Client: The surface my nanobody covers is mostly loops, with a helical stretch and a few strand residues. It belongs to a DUF1566 domain-containing protein from an unclassified Herbaspirillum.

Target: MILLDKMPVAIGHGERYAGLILGTGEHRSHHVILLPGEASRVSWQAAHQWSLERGGDLPTRRELALLLANRRECFQEGCYWSGEKFSIDSLYAWNQFFCTGTQYNDHVSNSMMARAIRRVAVDE

Starting nanobody: QVQLQESGGGLVQPGGSLRLSCAASGFTISDYSMSWVRQAPGEGREWVSDISKIGGRKYYADSVKGRFTIARDNVKNTLYLLMDSLKSDDTAVYYCARWARNEYGNDYIDYWGQGTQVTVSS

Co-folded model of the target and the binder:
């Protein structure tokens, strides 16, 4: 039994609500909550592990775009890792430059910033 | 049923060599990005090496560059980690891991092996 359209979103200390990602058939709609803290100068694998240690995940590309729109003040000018590897070459991963919103794929060994999010599903 | 079975660990002196194997069943190893991950006692996980599914491109952590080699044998459906010039700092349980995509579109490890112990003692 699921409460979909009125589900409360609990926000913990230091967390920031970032908005809703609408489902696309294969992915459920979900709320995005920005977790406190930032990793600096990290490879993709270190960013991935760091996000798990915060109790969350790296943002998807869609979630990075949402964060740019709604929570840009929480990010430095620079590149932040997404949790998405490049589908053609998994030694590359997607990131977003928060000055312009441009998304790139770069080698996983590059040093970038990272922030973690958590998700609250919207069930039917 | 997907399974990953590591072997080849053991006790070795500093400067020695080992070859770890990860036999895969239930899937074709060349269709997935694969990693070797190690965990020393009381420490977090460290990603040691990756191999991409397309092109077989390889990544190594700075701590093992020039000493370790990741390789994939598609005929035997087996992932390898060739370890040379071993140091005491390399002592850990070594796991092979398969990457997949979660329901939100992010990459994550969906299967881990059971691990194989490597001990480098002087």
């Amino acid at each position: 039994m699921i409460l979909l359209d009125k589900m409360p979103v609990a926000i913990g200390h230091g967390e920031r609500y970032a908005g809703l990602i609408l489902g696309t058939g294969e992915h459920r709609s979900h709320h995005v909550i920005l977790l406190p803290g930032e990793a600096s100068r990290v490879s993709w694998q270190a960013a991935h592990q760091w996000s798990l240690e915060r109790g969350g995940d790296l943002p998807t590309r869609r979630e990075l775009a949402l964060l740019l729109a709604n929570r840009r003040e929480c990010f430095q000018e620079g590149c932040y890792w997404s949790g998405e590897k490049f589908s053609i070459d998994s030694l590359y991963a997607w990131n977003q430059f928060f000055c312009t919103g441009t998304q790139y794929n770069d080698h996983v060994s590059n040093s970038m910033m990272a922030r973690a999010i958590r998700r609250v599903a919207v069930d039917e | 049923q997907v399974q990953l079975q590591e072997s080849g660990g053991g006790l070795v002196q500093p400067g020695g060599s080992l070859r770890l194997s990860c036999a895969a069943s239930g899937f074709t190893i060349s269709d997935y990005s694969m990693s070797w991950v190690r965990q020393a006692p009381g420490e977090g996980r460290e990603w040691v090496s990756d191999i991409s599914k397309i092109g077989g491109r390889k990544y190594y952590a700075d701590s093992v560059k020039g000493r370790f080699t990741i390789a994939r044998d598609n005929v035997k459906n087996t992932l390898y980690l060739l370890m040379d010039s071993l140091k005491s700092d390399d002592t850990a349980v070594y796991y092979c891991a398969r990457w997949a995509r979660n329901e939100y579109g992010n990459d994550y490890i969906d299967y881990w092996g059971q691990g194989t112990q490597v001990t480098v003692s002087s």

Consultant: The structures and effects I describe are a model's predictions, plausible but not checked by experiment. Numbering is sequential along each chain, not an antibody scheme. Every swap is in the binder, and each mutant is built on and compared with the incumbent, the best design so far.

Client: In CDR1, S33 hydrogen-bonds to target S90. What does S33G do?

Consultant: Computed binding is about level, so the start remains the incumbent. The mutant's pose is uncertain, but the serine hydroxyl seems dispensable.

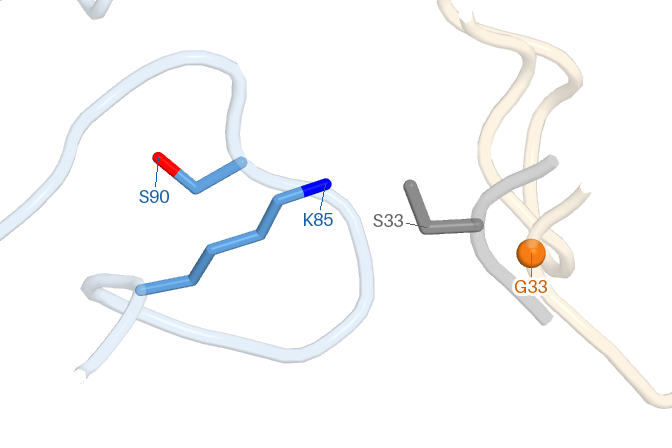
S33G near target K85 and S90, with the old side chain gray, the new one orange and target residues blue. In every panel, a dashed line is a polar contact in that particular model; the discussion ignores those that don't recur across predictions.

Client: And W99Y/N106S in CDR3? W99 rests against target W44, H48 and K85; N106 touches target G83 and hydrogen-bonds to D57 and the L58 backbone.

Consultant: The calculation disfavors it. No reliable pose emerges, though both replacements are smaller and may fall short of their partners.

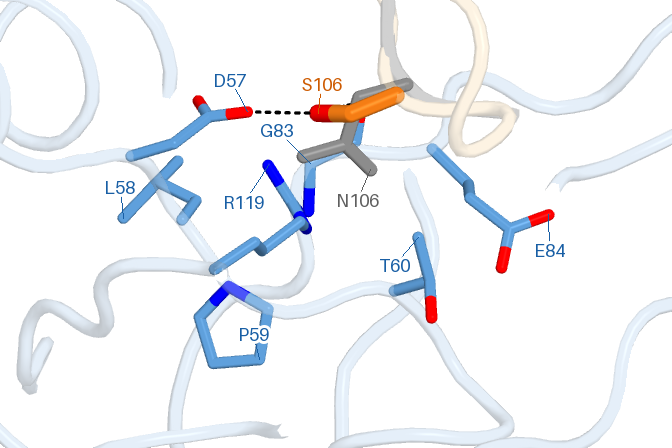
N106S with target D57, L58 and G83.

Client: What about R101Q/G105K? These CDR3 residues only graze target K85 and E84, respectively.

Consultant: A predicted loss. Such faint contacts don't explain it, and the new ones are unresolved. The loop may need glycine's flexibility.

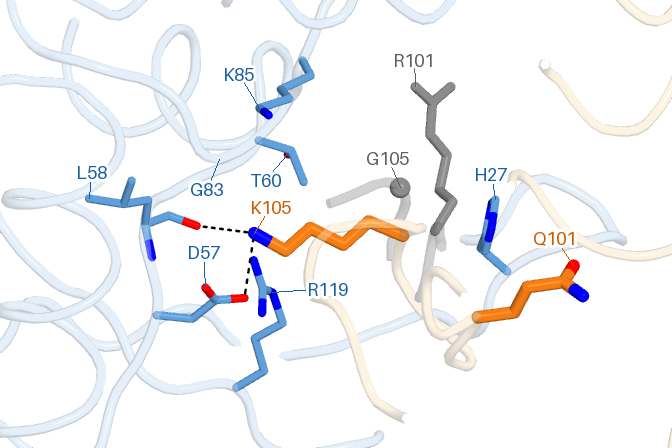
R101Q/G105K with target D57, G83 and K85.

Client: N106V/D107E changes that asparagine and its neighbor. D107 lies against target K85, hydrogen-bonds to its backbone, and pairs backbone to backbone with target G83.

Consultant: Computed binding goes down, with no trustworthy placement. Valine cannot make asparagine's side-chain hydrogen bonds, and glutamate may overshoot the target backbone. Either could be responsible.

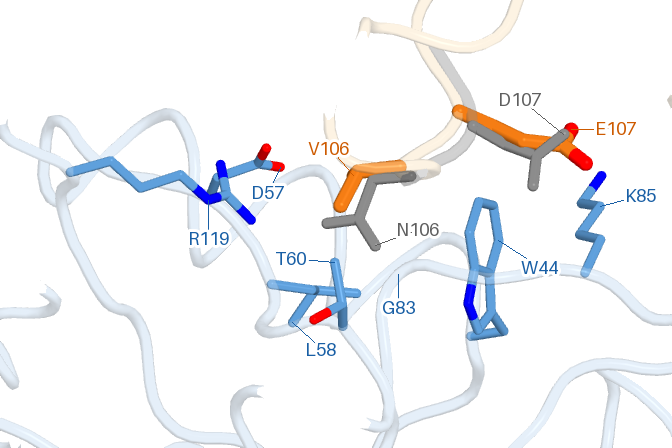
N106V/D107E with target D57, L58, G83 and K85.

Client: How does D50T/N102T fare? D50 in CDR2 hydrogen-bonds to target Q45, while N102 in CDR3 brushes target D57.

Consultant: It is less likely to bind, by the model. Its geometry is unclear, but removing the acid at binder position 50 may matter.

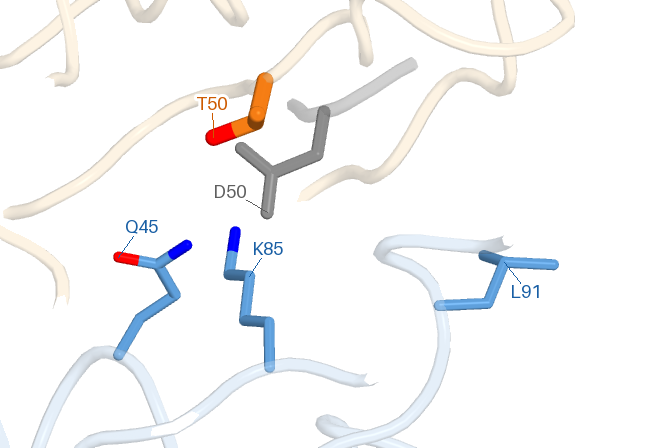
D50T with target Q45, K85 and L91.

Client: And D50S/W99Y, changing the partner of target Q45 and the ring against target W44, H48 and K85?

Consultant: Disfavored by the calculation, with no dependable contacts to inspect. The missing charge, the smaller ring or both could be the cause.

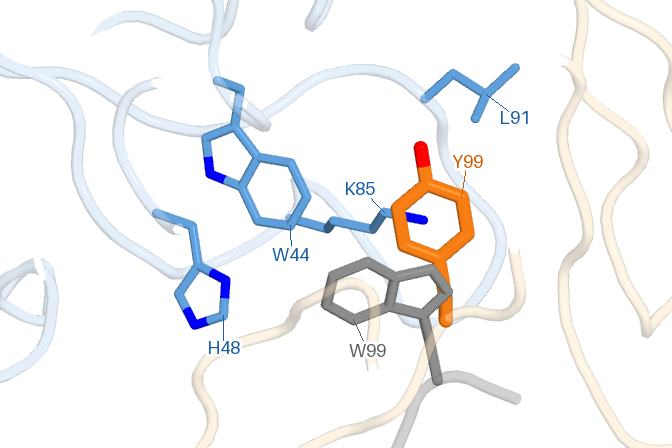
W99Y with target W44, H48 and K85.

Client: G105H/D107W puts rings where glycine skims target E84 and aspartate bonds to the target backbone at G83 and K85.

Consultant: Predicted binding falls. The model cannot settle on a pose; perhaps the added bulk crowds a close approach between the two backbones.

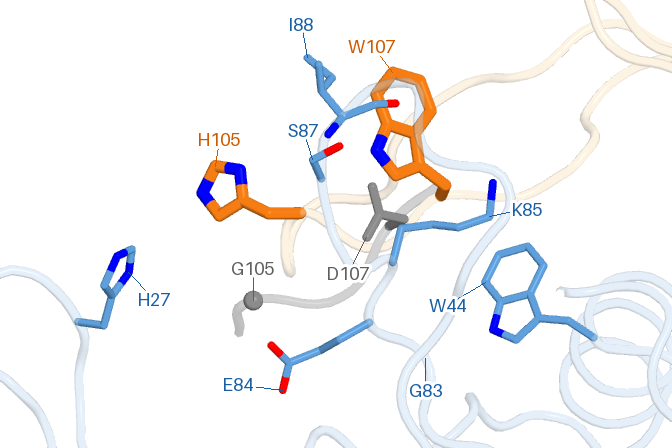
G105H/D107W with target G83, E84 and K85.

Client: What about Y104Q alone? This CDR3 tyrosine leans on target H30 and R119.

Consultant: That is a predicted loss. Glutamine's placement is uncertain, but it probably cannot replace the flat aromatic face that suits histidine and arginine.

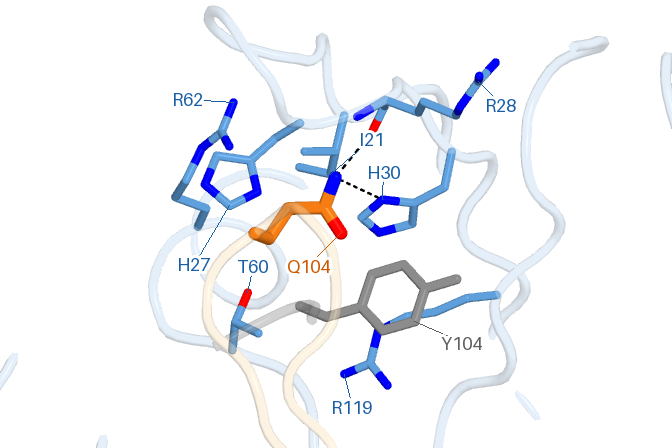
Y104Q with target H27, H30 and R119.

Client: And S52R/E103I? S52 in CDR2 lightly meets target D89, S90 and L91; E103 in CDR3 just reaches target H27.

Consultant: The calculation favors the incumbent. Without a credible pose the cause stays open, though arginine may be too large for the serine's space.

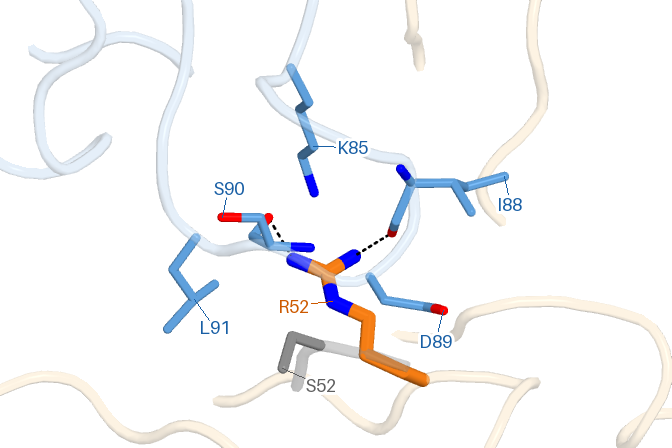
S52R with target D89, S90 and L91.

Client: W99Y/D107N alters two residues that both press on target K85. What happens?

Consultant: Computed binding drops, and the new contacts are undetermined. Losing an acid beside lysine could hurt. Every mutant carrying W99Y so far is disfavored, but none isolates that swap.

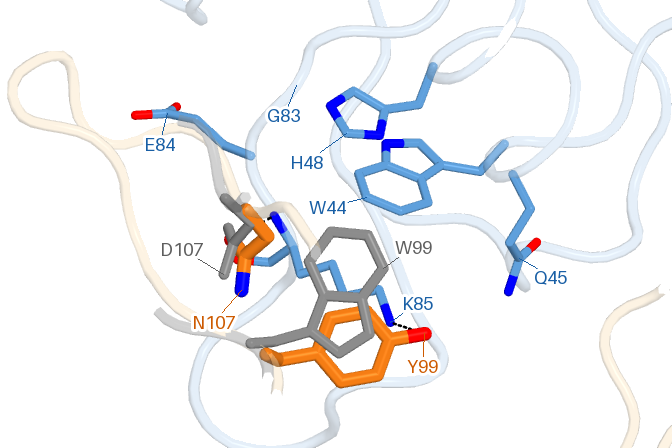
W99Y/D107N with target W44, H48, G83 and K85.

Client: D50E lengthens the acid that hydrogen-bonds to target Q45. How does it compare?

Consultant: It is a predicted gain and becomes the incumbent. E50 forms a salt bridge with target K85. The extra methylene probably brings the charge within reach, an option serine and threonine lack.

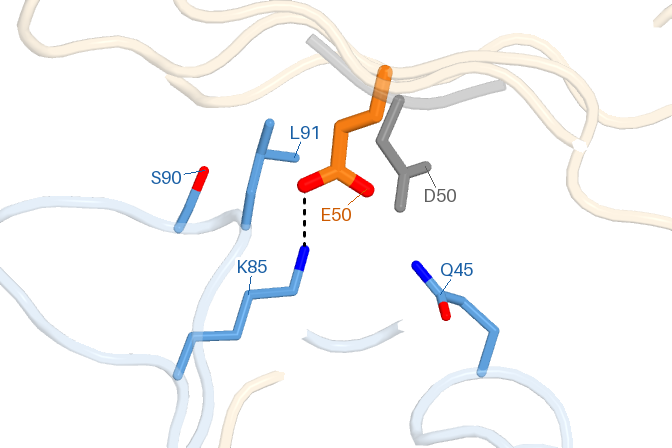
D50E with target Q45 and K85.

Client: On that background, what of S52Y/W99F? S52 grazes target S90, and W99 still sits against target W44, H48 and K85.

Consultant: A large predicted loss, with no convincing pose. Tyrosine may crowd position 52, as arginine might, while phenylalanine offers less surface than tryptophan.

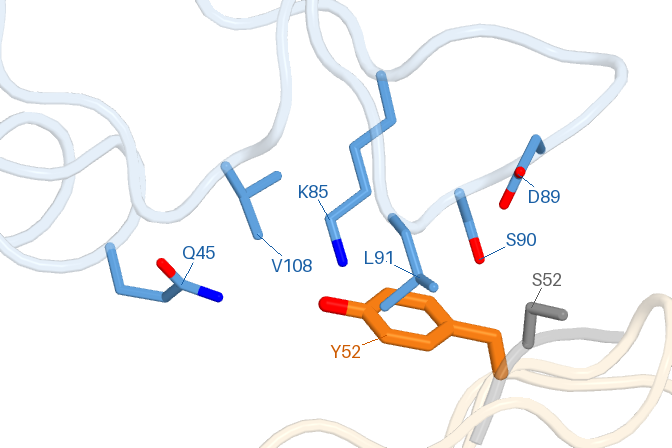
S52Y with target D89, S90 and L91.

Client: And E103Q/Y104L? The E103 backbone now hydrogen-bonds to target H27, and Y104 contacts target H30 and R119.

Consultant: It is far less likely to bind, by the model, and its arrangement is unresolved. Loss of the aromatic ring would fit the Y104Q result, though E103Q may contribute.

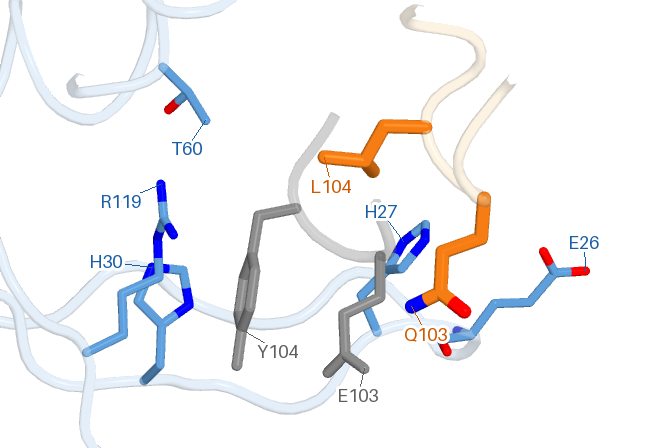
E103Q/Y104L laid onto the incumbent's pose, with target H27, H30 and R119.

Client: What about S33D/Y59W? S33 hydrogen-bonds to target S90, and Y59 in CDR2 rests on target L91 and V108.

Consultant: Computed binding goes up, and both swaps carry forward. D33 keeps the S90 bond and adds a salt bridge to target K85, while W59 covers target Q45 as well as L91 and V108. Binder E50 and S52 gain hydrogen bonds to target Q45 and S90, respectively, though binder R57 loses its packing against target D89. Charge pairing, the broader ring or both may account for the result.

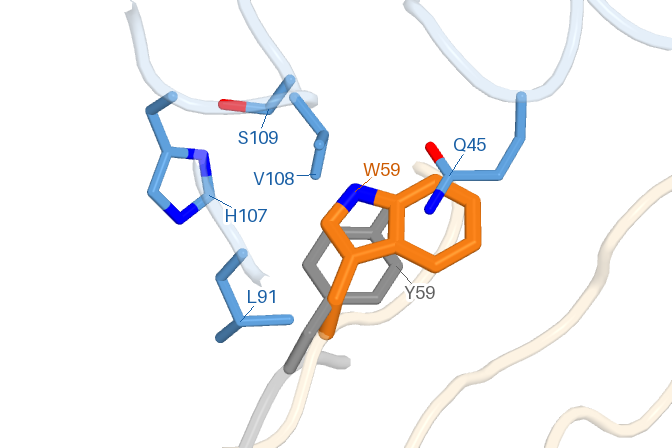
Y59W with target Q45, L91 and V108.

Client: And K58T/I109V? K58 in CDR2 brushes target L91; I109 in CDR3 has no persistent target contact.

Consultant: The calculation favors it, making it the incumbent. T58 still only brushes L91, and V109 makes no lasting contact, but binder framework residue W47 gains a hydrogen bond to target Q49. The swapped residues' contacts don't explain the result, so the effect may be indirect.

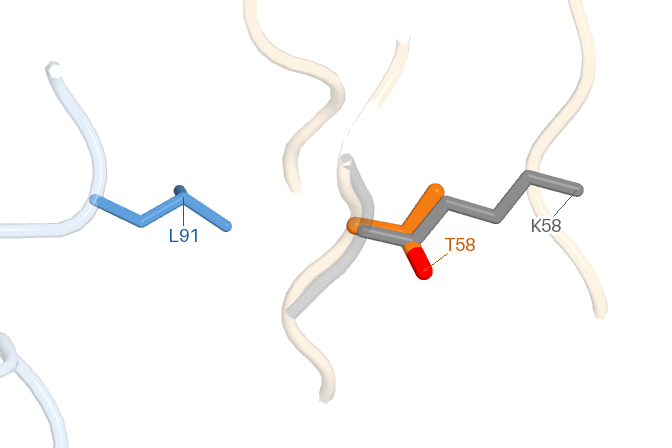
K58T with target L91.

Client: How about W59Y/D107I? W59 covers target Q45, L91 and V108; D107 holds the target backbone at G83 and K85.

Consultant: Computed binding goes down sharply. Y59 touches target Q45, V108 and S109 but leaves L91. I107 keeps the G83 backbone bond and lies against target W44 and K85, without bonding to the K85 backbone. The binder also loses D33's salt bridge and W99's packing with K85, plus W47's bond to target Q49. Aspartate may help organize the contacts around K85, though the smaller ring at 59 could share the blame.

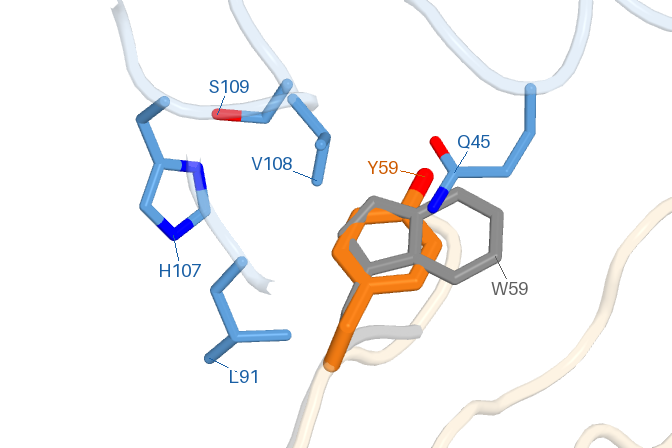
W59Y with target Q45, L91, V108 and S109.

Client: Which design ranks highest overall?

Consultant: The one carrying S33D/D50E/K58T/Y59W/I109V, a large predicted gain over the start.

Its sequence: QVQLQESGGGLVQPGGSLRLSCAASGFTISDYDMSWVRQAPGEGREWVSEISKIGGRTWYADSVKGRFTIARDNVKNTLYLLMDSLKSDDTAVYYCARWARNEYGNDYVDYWGQGTQVTVSS

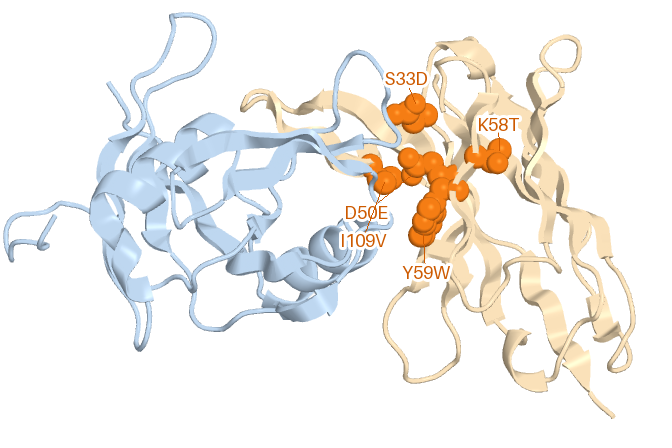
The whole final complex, target pale blue and binder pale orange, with side chains that differ from the start as orange spheres.

Client: So what does this target want from a binder?

Consultant: The predictions favor acids around target K85: binder D33 and E50 for salt bridges, and D107 for a hydrogen bond to its backbone. They also favor broad aromatics: W99 against target W44, H48 and K85; W59 against target Q45, L91 and V108; Y104 against target H27, H30 and R119; and W47 on the target helix. Small polar side chains supply hydrogen bonds, S52 to target S90 and N106 to target D57 and L58, while binder R57 pairs with target D89.

The clearest evidence is for E50 and Y104, which single swaps isolate; the rest relies on paired swaps or modelled contacts. On that evidence, the predictions argue against shrinking the aromatics, removing the acid at 50, adding bulk at 52 or 105, and replacing N106 or D107.